Nanobody mutations at the interface with a DUF4099 protein

An isoleucine on one strand of the target, a DUF4099 domain-containing protein from Bacteroidaceae, did double duty at this site: its backbone paired with the starting nanobody's CDR2, while its side chain met both CDR2 and CDR3. All structures and binding effects here are model predictions, so experiments might show something different.

Target sequence: MEQKNEHAFKEEQIDWNALAKAGIGREQLEQDGNLALLLQGRKTGIISLRLKTPVIDLATDATLRIVETPEGRPVVEINGIHSEEKQHN

Starting nanobody: QVQLQESGGGLVQPGGSLRLSCAASGYTNGKSFMNWVRQAPGEGREWVSGISGSGGLTYYADSVKGRFTIARDNVKNTLYLLMDSLKSDDTAVYYCARARELTFSVEGLDYWGQGTQVTVSS

Computed backbone of the complex, before any changes:
Amino acid sequence: MEQKNEHAFKEEQIDWNALAKAGIGREQLEQDGNLALLLQGRKTGIISLRLKTPVIDLATDATLRIVETPEGRPVVEINGIHSEEKQHN
Amino acid sequence: QVQLQESGGGLVQPGGSLRLSCAASGYTNGKSFMNWVRQAPGEGREWVSGISGSGGLTYYADSVKGRFTIARDNVKNTLYLLMDSLKSDDTAVYYCARARELTFSVEGLDYWGQGTQVTVSS
């Protein structure tokens, strides 16, 4: 049995609009198994974040995790890894 | 029109904690991304952390990950940065800034506060 979190989150609690602006879609997370990890309160595997606008050209590797605020509200935390350098300078 | 005012800066010892606040006035906006940026003496600006409009998405620079917590209270229209385990490298003027889009850098920030000084001195 994989690591379990006694708390379960619902995908409606995820700010999908903000994630979509970072290039992360629900379908992508579902297909790669990361949505299940996220809803279990676990850290995802490595995800490539991609955002390209006229002002911003961002590409970074990251993990996601749902954490709770002190008020108990679920939020998605992005933690960047392996990509703080000028990969797309 | 957005006006941003930081507060809560000061002198702390290494390992100490500090909470910064950023009051937004003139306009309530729960849809804008809000960010903390810092600038150490003689250095360029370094993006520190951001939060989505609802507060449902948070993210941090590697240099502060695990030590800093960003939060917002959309009723009070206030942004916070809780800083723990402070190090001398955290000494800087800290600015809050608004963006229309998610960013991990100072690019795309369109309104800036005046800054509050944080000094971590051994």
């Amino acid at each position: 049995m994989e690591q379990k979190n006694e708390h379960a989150f619902k995908e409606e609690q995820i700010d999908w609009n903000a994630l979509a602006k970072a290039g992360i879609g629900r379908e992508q997370l579902e297909q790669d198994g990361n949505l299940a990890l996220l809803l279990q309160g676990r850290k995802t595997g490595i995800i490539s974040l991609r955002l390209k606008t006229p002002v911003i050209d961002l590409a970074t590797d990251a993990t996601l995790r749902i954490v709770e605020t002190p008020e108990g509200r679920p939020v998605v935390e992005i933690n960047g890894i392996h990509s703080e350098e000028k990969q797309h300078n | 029109q957005v006006q941003l005012q930081e507060s809560g800066g000061g002198l702390v010892q290494p390992g100490g904690s500090l909470r910064l606040s950023c009051a937004a006035s003139g306009y309530t906006n729960g849809k804008s991304f809000m960010n903390w940026v810092r600038q150490a003496p003689g250095e360029g600006r370094e993006w520190v952390s951001g939060i989505s409009g609802s507060g449902g998405l948070t993210y941090y620079a590697d240099s502060v990950k695990g030590r800093f917590t960003i939060a917002r209270d959309n009723v009070k229209n206030t942004l916070y940065l809780l800083m723990d385990s402070l190090k001398s490298d955290d000494t800087a003027v800290y600015y809050c800034a608004r963006a229309r889009e998610l960013t991990f850098s100072v690019e795309g920030l369109d309104y800036w506060g005046q800054g509050t000084q944080v000094t971590v001195s051994s």

Numbering is sequential along each chain, with no antibody scheme. That isoleucine was target Ile78, and together with target Val76 it formed backbone hydrogen bonds with the binder's Gly56 to Thr58 stretch. Binder Leu57, Tyr59 and Phe104 gathered around its side chain, while binder Phe33 and Leu102 rested against a neighboring target helix. Polar contacts ran from binder Ser52 and Ser54 to target Asp15, and from binder Glu101 to target Thr53. Each round mutated the nanobody that was the running best and was judged against it.

1. Serine 54 to histidine with glycine 108 to isoleucine appeared to impair predicted binding severely. Ser54 in CDR2 had hydrogen-bonded to target Asp15, and Gly108 in CDR3 had grazed target Val55 and Ile56. The variant had no reliable pose. Either larger side chain might have crowded the interface, and the start remained the running best.

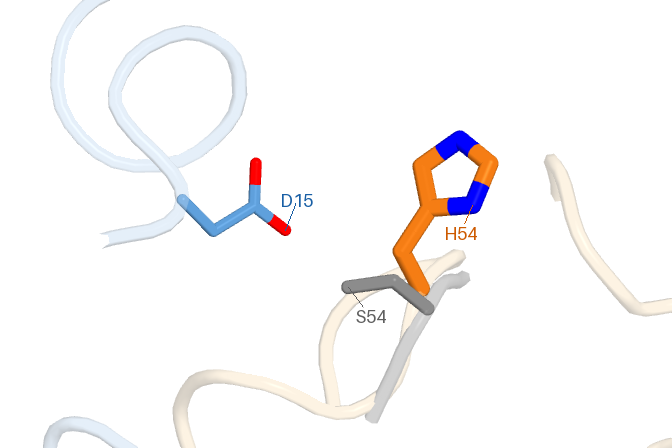
Serine 54 to histidine, overlaid on the earlier pose near target Asp15, with the old side chain gray, the new one orange and the target's residues blue. Each close-up shows one of several predicted models, with close polar atoms joined by dashes; the description keeps to bonds found in a majority of the models.

2. Leucine 57 to glutamine with phenylalanine 104 to tryptophan was evaluated for predicted binding, and the call was strongly unfavorable. Leu57 had nestled among target Ala18, Leu19, Val76 and Ile78, and Phe104 against target Leu49, Leu58 and Ile78. No dependable arrangement emerged. A polar amide in one greasy patch or a bigger ring in the other could have been responsible.

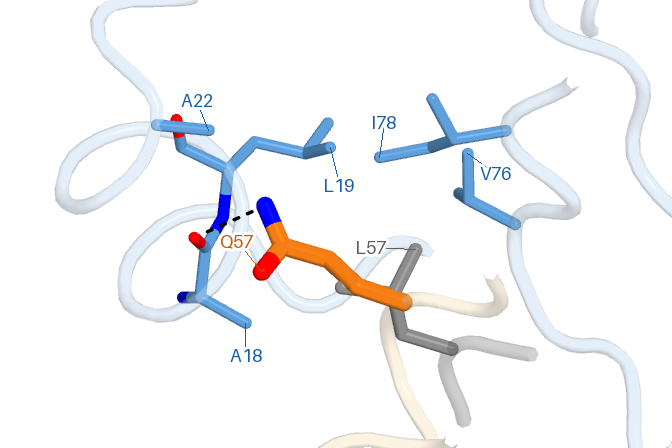
Leucine 57 to glutamine among target Ala18, Leu19, Ala22, Val76 and Ile78.

3. Summary for serine 54 to arginine with phenylalanine 104 to leucine: a large predicted setback. The pair replaced both the serine bonded to target Asp15 and the ring lying on the target's hydrophobic strands. With the variant's placement uncertain and two mutations present, the damage could not be assigned to either.

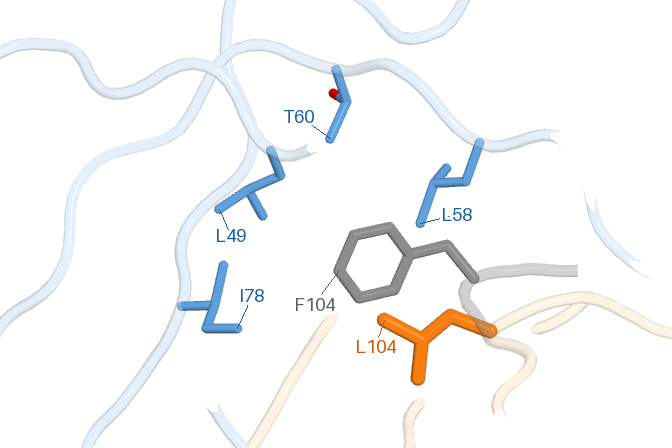
Phenylalanine 104 to leucine, overlaid on the earlier pose by target Leu49, Leu58 and Ile78.

4. Phenylalanine 104 to isoleucine appeared to improve predicted binding greatly. Ile104 kept target Leu58 but traded Leu49 and Ile78 for Leu51 and Ile81 as the pose shifted. The binder's framework Trp47 now reached target Ile81, and binder Thr58 gained contact with target Val75 and a hydrogen bond to the backbone of target Val76. Binder Glu101 lost its bond to target Thr53. The compact, branched side chain may have let the nanobody settle more favorably, and this became the running best.

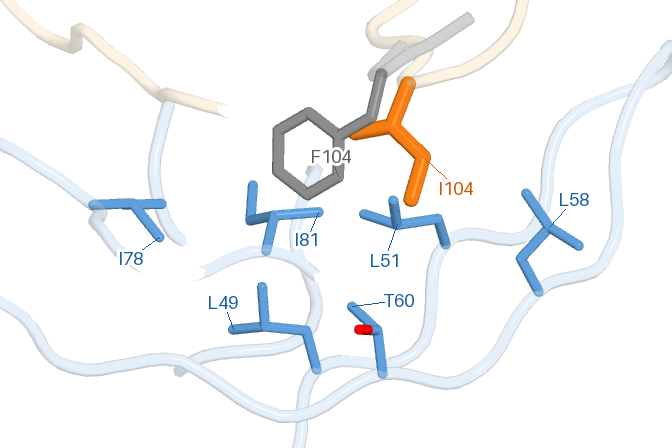
Phenylalanine 104 to isoleucine with target Leu49, Leu51, Leu58, Ile78 and Ile81.

5. Glutamate 101 to arginine was assessed, and the computed call was strongly unfavorable. Glu101 in CDR3 had still leaned on target Thr53, whereas the arginine variant could not be placed with confidence. Reversed charge or extra length might have mattered, but that modest contact did not explain so large a loss.

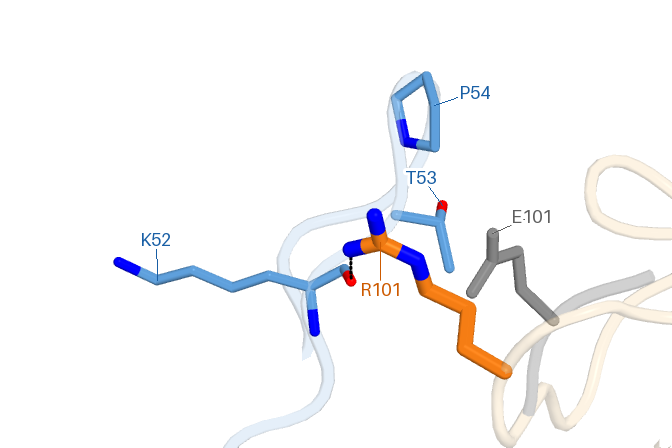
Glutamate 101 to arginine beside target Lys52, Thr53 and Pro54.

6. Summary for serine 54 to aspartate with threonine 58 to alanine: a major predicted setback. Ser54 had bonded to target Asp15, which another carboxylate could repel. Alanine lacked the groups with which Thr58 had touched target Val75 and made its extra bond to target Val76. Either might explain why no clear pose formed.

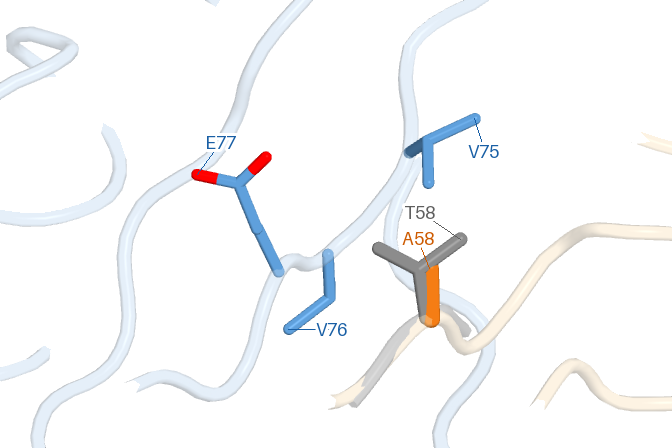
Threonine 58 to alanine, overlaid on the earlier pose along target Val75, Val76 and Glu77.

7. Phenylalanine 33 to tyrosine appeared to weaken modelled binding sharply. This CDR1 ring had lain against Lys21 on the target helix, and adding a hydroxyl left the complex without a trustworthy pose. Perhaps the surrounding side chains accommodated it poorly, though the contacts gave no clear reason.

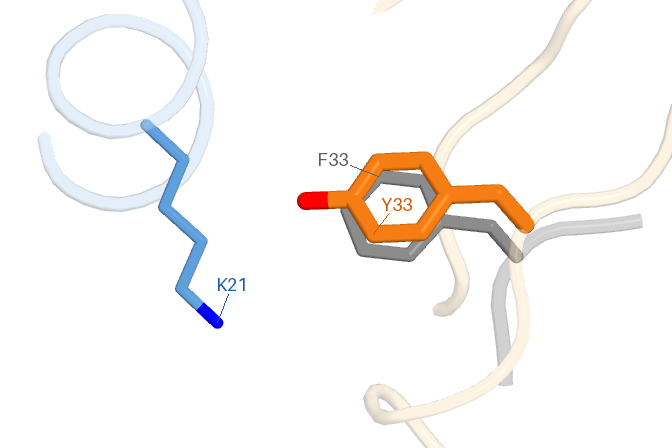
Phenylalanine 33 to tyrosine next to target Lys21.

8. Serine 54 to proline was evaluated, and the prediction was heavily unfavorable. Serine had donated a hydrogen bond to target Asp15, and no convincing pose survived its replacement. Proline has neither a hydroxyl nor a backbone NH, and its rigid ring may also have distorted the CDR2 turn.

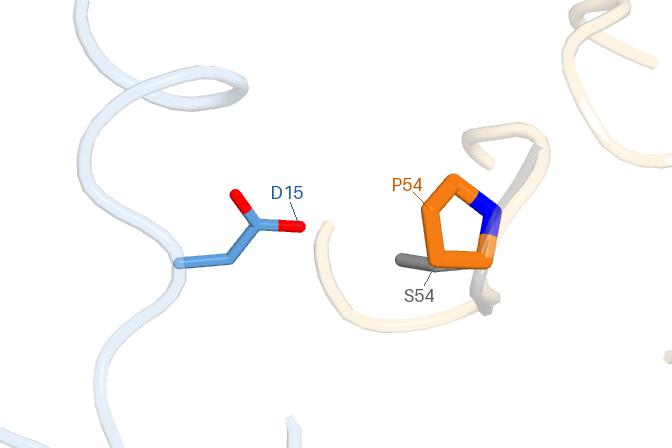
Serine 54 to proline, overlaid on the earlier pose near target Asp15.

9. Summary for leucine 57 to valine: a large computed setback. Leu57 had bridged Ala18 on the target helix and Val76 and Ile78 on the target strand, while the variant's contacts were uncertain. Valine is also hydrophobic but is shorter and branches earlier, suggesting that reach and shape mattered here.

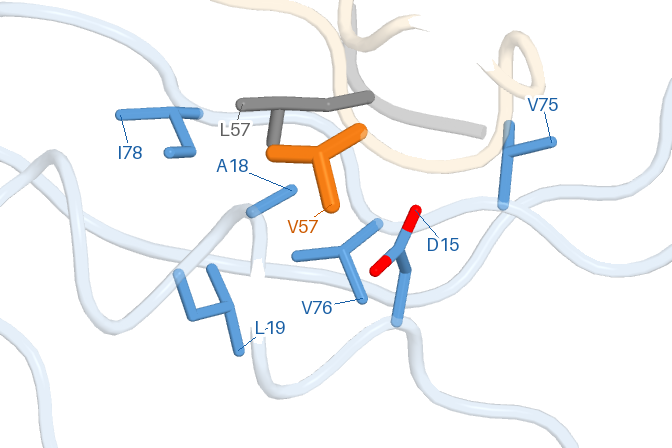
Leucine 57 to valine among target Ala18, Leu19, Val76 and Ile78.

10. Glutamate 101 to threonine appeared to impair predicted binding badly. Glutamate's contact with target Thr53 gave way to an unresolved interface. Since a short neutral residue and a long positive one had both fared poorly, the acidic group itself may have helped, although no salt bridge to the target accounted for that.

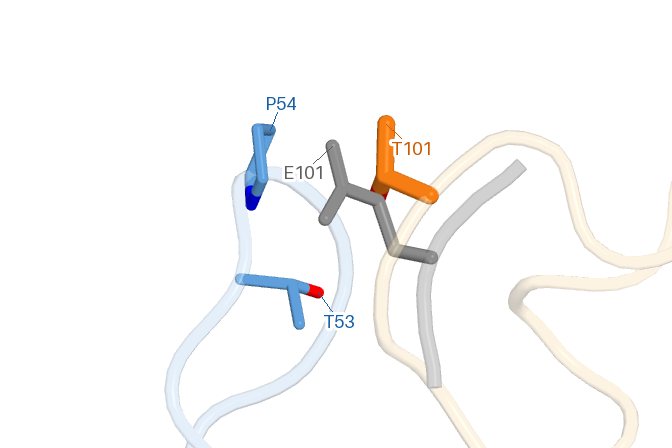
Glutamate 101 to threonine, overlaid on the earlier pose by target Thr53 and Pro54.

11. Threonine 58 to tyrosine was assessed for modelled binding, and the call was strongly unfavorable. Thr58 had touched target Val75 while its backbone paired with target Val76 and Ile78. The variant found no secure placement, possibly because a long aromatic side chain fitted badly beside such closely paired strands.

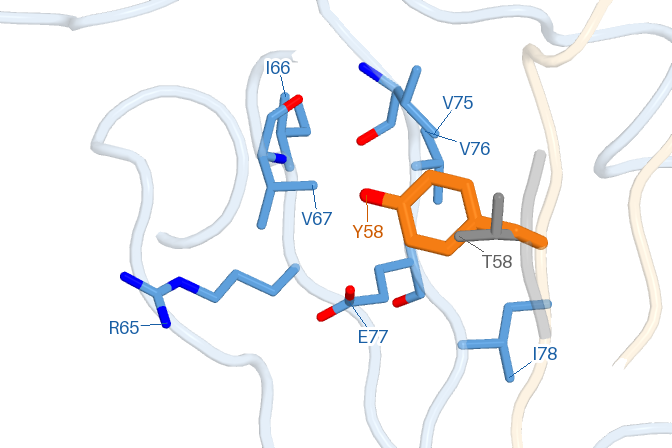
Threonine 58 to tyrosine, overlaid on the earlier pose near target Arg65, Val67, Val75 and Glu77.

12. Summary for valine 106 to histidine: a steep predicted setback. Val106 in CDR3 had rested on Gln87 near the target's C terminus, and the variant gave no reliable contacts. That peripheral contact hardly explained the loss, so the larger, polar ring may instead have disturbed the loop's shape.

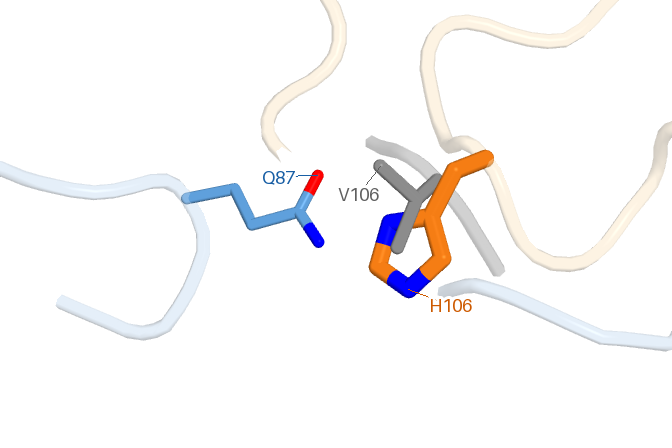
Valine 106 to histidine beside target Gln87.

13. Serine 52 to leucine appeared to reduce predicted binding drastically. In the running best, this CDR2 serine only brushed target Ala18. Leucine produced no credible pose, a hint that a light contact need not mean there is room for a bigger side chain.

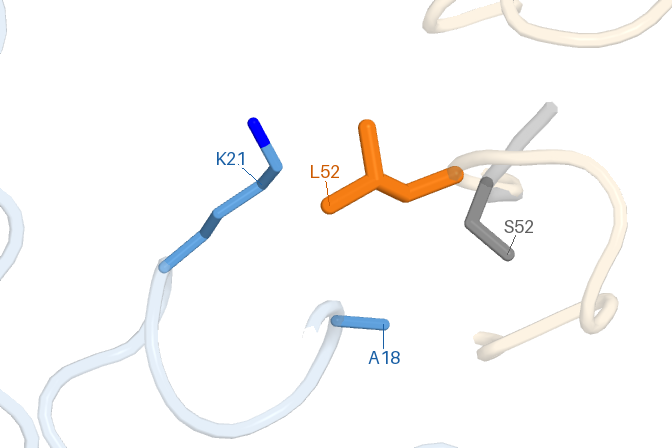
Serine 52 to leucine, overlaid on the earlier pose by target Ala18 and Lys21.

14. Glutamate 101 to glycine with isoleucine 104 to phenylalanine was evaluated, and the computed call was strongly unfavorable. Glu101 had met target Thr53, and Ile104 target Leu51, Leu58 and Ile81, but the new interface was undetermined. The pair undid round 4 and may also have loosened CDR3 through the glycine, so both mutations were suspects.

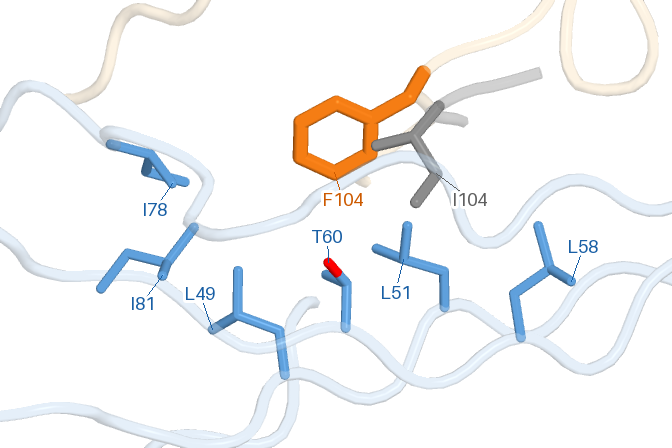
Isoleucine 104 to phenylalanine with target Leu49, Leu51, Leu58 and Ile81.

15. Summary for leucine 57 to lysine with serine 105 to alanine: a severe predicted setback. Leu57 had sat against target Ala18, Val76 and Ile78, while Ser105 in CDR3 merely skimmed target Ile56 and Gln87. No firm pose resulted. A charge in the hydrophobic patch seemed the likelier cause, though it was not isolated.

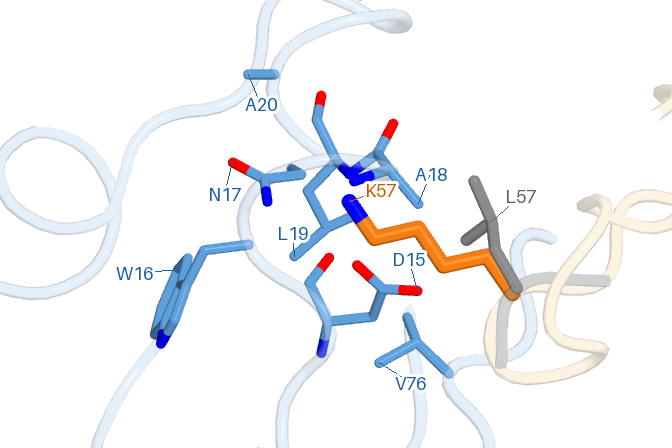
Leucine 57 to lysine, overlaid on the earlier pose near target Asp15, Ala18, Leu19 and Val76.

16. Phenylalanine 33 to tyrosine with leucine 102 to isoleucine appeared to improve predicted binding. Tyr33 only grazed target Lys21, where phenylalanine had made fuller contact, and Ile102 in CDR3 kept leucine's partners, target Ala22 and Leu51. Comparison with round 7 showed that Ile102 rescued the tyrosine variant, perhaps through a better fit between the loops, but it was never tried alone. Both mutations joined Ile104 in the running best.

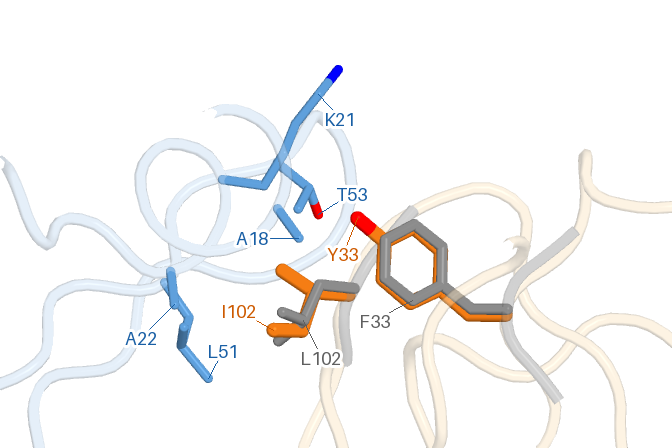
Leucine 102 to isoleucine and phenylalanine 33 to tyrosine with target Lys21, Ala22 and Leu51.

17. Threonine 58 to histidine with threonine 103 to valine was evaluated for predicted binding, and the call was unfavorable. His58 kept the backbone pairing with target Val76 and Ile78 and touched target Val75, which threonine no longer did, but lost the extra hydrogen bond to Val76. Binder position 103 skimmed target Ile56 before and after. These small differences did not settle which mutation hurt.

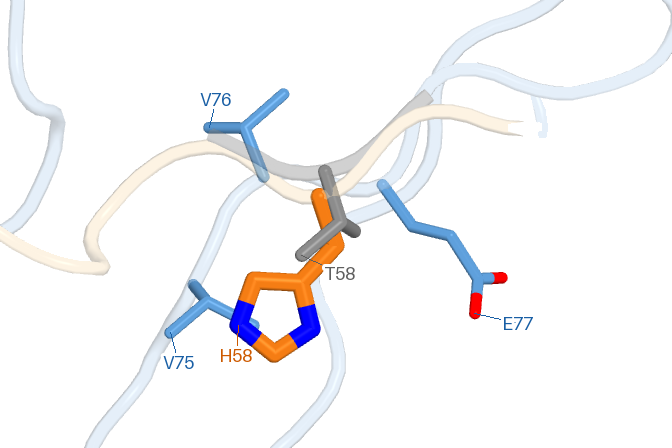
Threonine 58 to histidine along target Val75, Val76 and Glu77.

18. Summary for leucine 57 to aspartate: a large modelled setback. Leucine's fit against target Ala18, Val76 and Ile78 was replaced by no dependable pose at all. Burying a short, charged side chain among those nonpolar groups was probably costly, consistent with the other losses at this position.

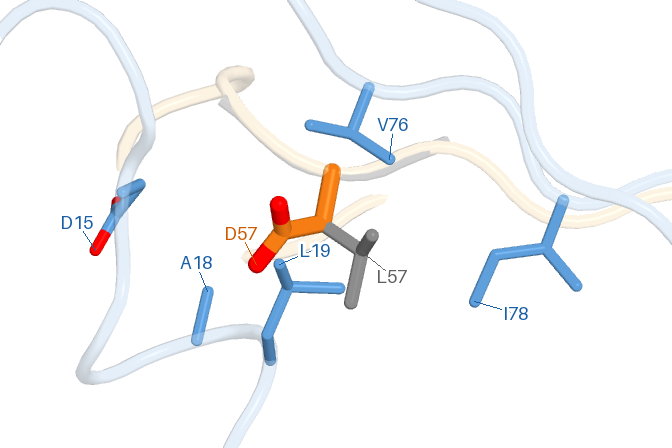
Leucine 57 to aspartate, overlaid on the earlier pose among target Asp15, Ala18, Val76 and Ile78.

19. Threonine 58 to leucine with isoleucine 104 to phenylalanine appeared to improve predicted binding. Binder Leu58 gave up threonine's extra hydrogen bond, kept the backbone pairing and lay against target Val75. Phe104 retained isoleucine's current partners, target Leu51, Leu58, Thr60 and Ile81, and added Leu49, while binder Ile102 gained target Lys21. Broader hydrophobic contact plausibly helped, though neither mutation could take sole credit. Both entered the running best.

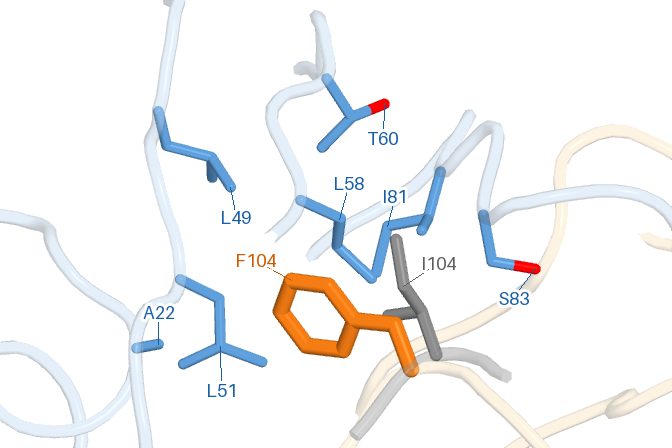
Isoleucine 104 to phenylalanine with target Leu49, Leu51, Leu58, Thr60 and Ile81.

The round 19 design was the best overall, with a confidently modelled interface and far better predicted binding than the start. It differed from the start at Tyr33, Leu58 and Ile102, since position 104 had returned to phenylalanine.

Final nanobody: QVQLQESGGGLVQPGGSLRLSCAASGYTNGKSYMNWVRQAPGEGREWVSGISGSGGLLYYADSVKGRFTIARDNVKNTLYLLMDSLKSDDTAVYYCARAREITFSVEGLDYWGQGTQVTVSS

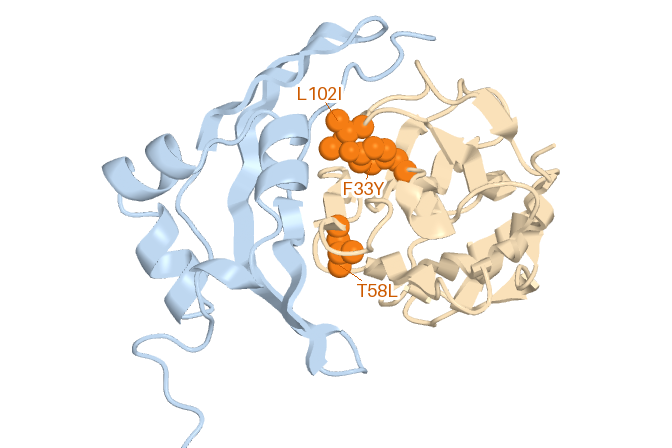
The final complex, with the target pale blue, the binder pale orange and side chains that differ from the start as orange spheres.

The predictions favored a binder that paired backbones with the target from Val76 to Ile81 and covered the hydrophobic surface alongside. In the final design, binder Gly56, Leu58, Tyr60 and Asp62 supplied that pairing, while binder Tyr59 covered target Ile78 and Ile81. The framework also placed Trp47 on target Ile81 and Glu43 in a salt bridge with target Lys86.

Among the binder's side chains, the predictions favored leucine at 57 to span helix and strand, leucine or threonine at 58, and an aliphatic residue at 102 against target Ala22 and Leu51. Position 104 called for a hydrophobe suited to its surroundings: isoleucine was far better in the starting background, yet phenylalanine served in the best design alongside Tyr33, Leu58 and Ile102. Likewise, Tyr33 was favored only with Ile102.

The predictions also favored keeping binder Ser52, Glu101, Val106 and Ser54, whose backbone ended up bonded to target Arg73. They went against variants with charged, polar or shorter residues at 57, aromatic rings at 58, or added bulk at the CDR2 serines, although several of those mutations were seen only in pairs.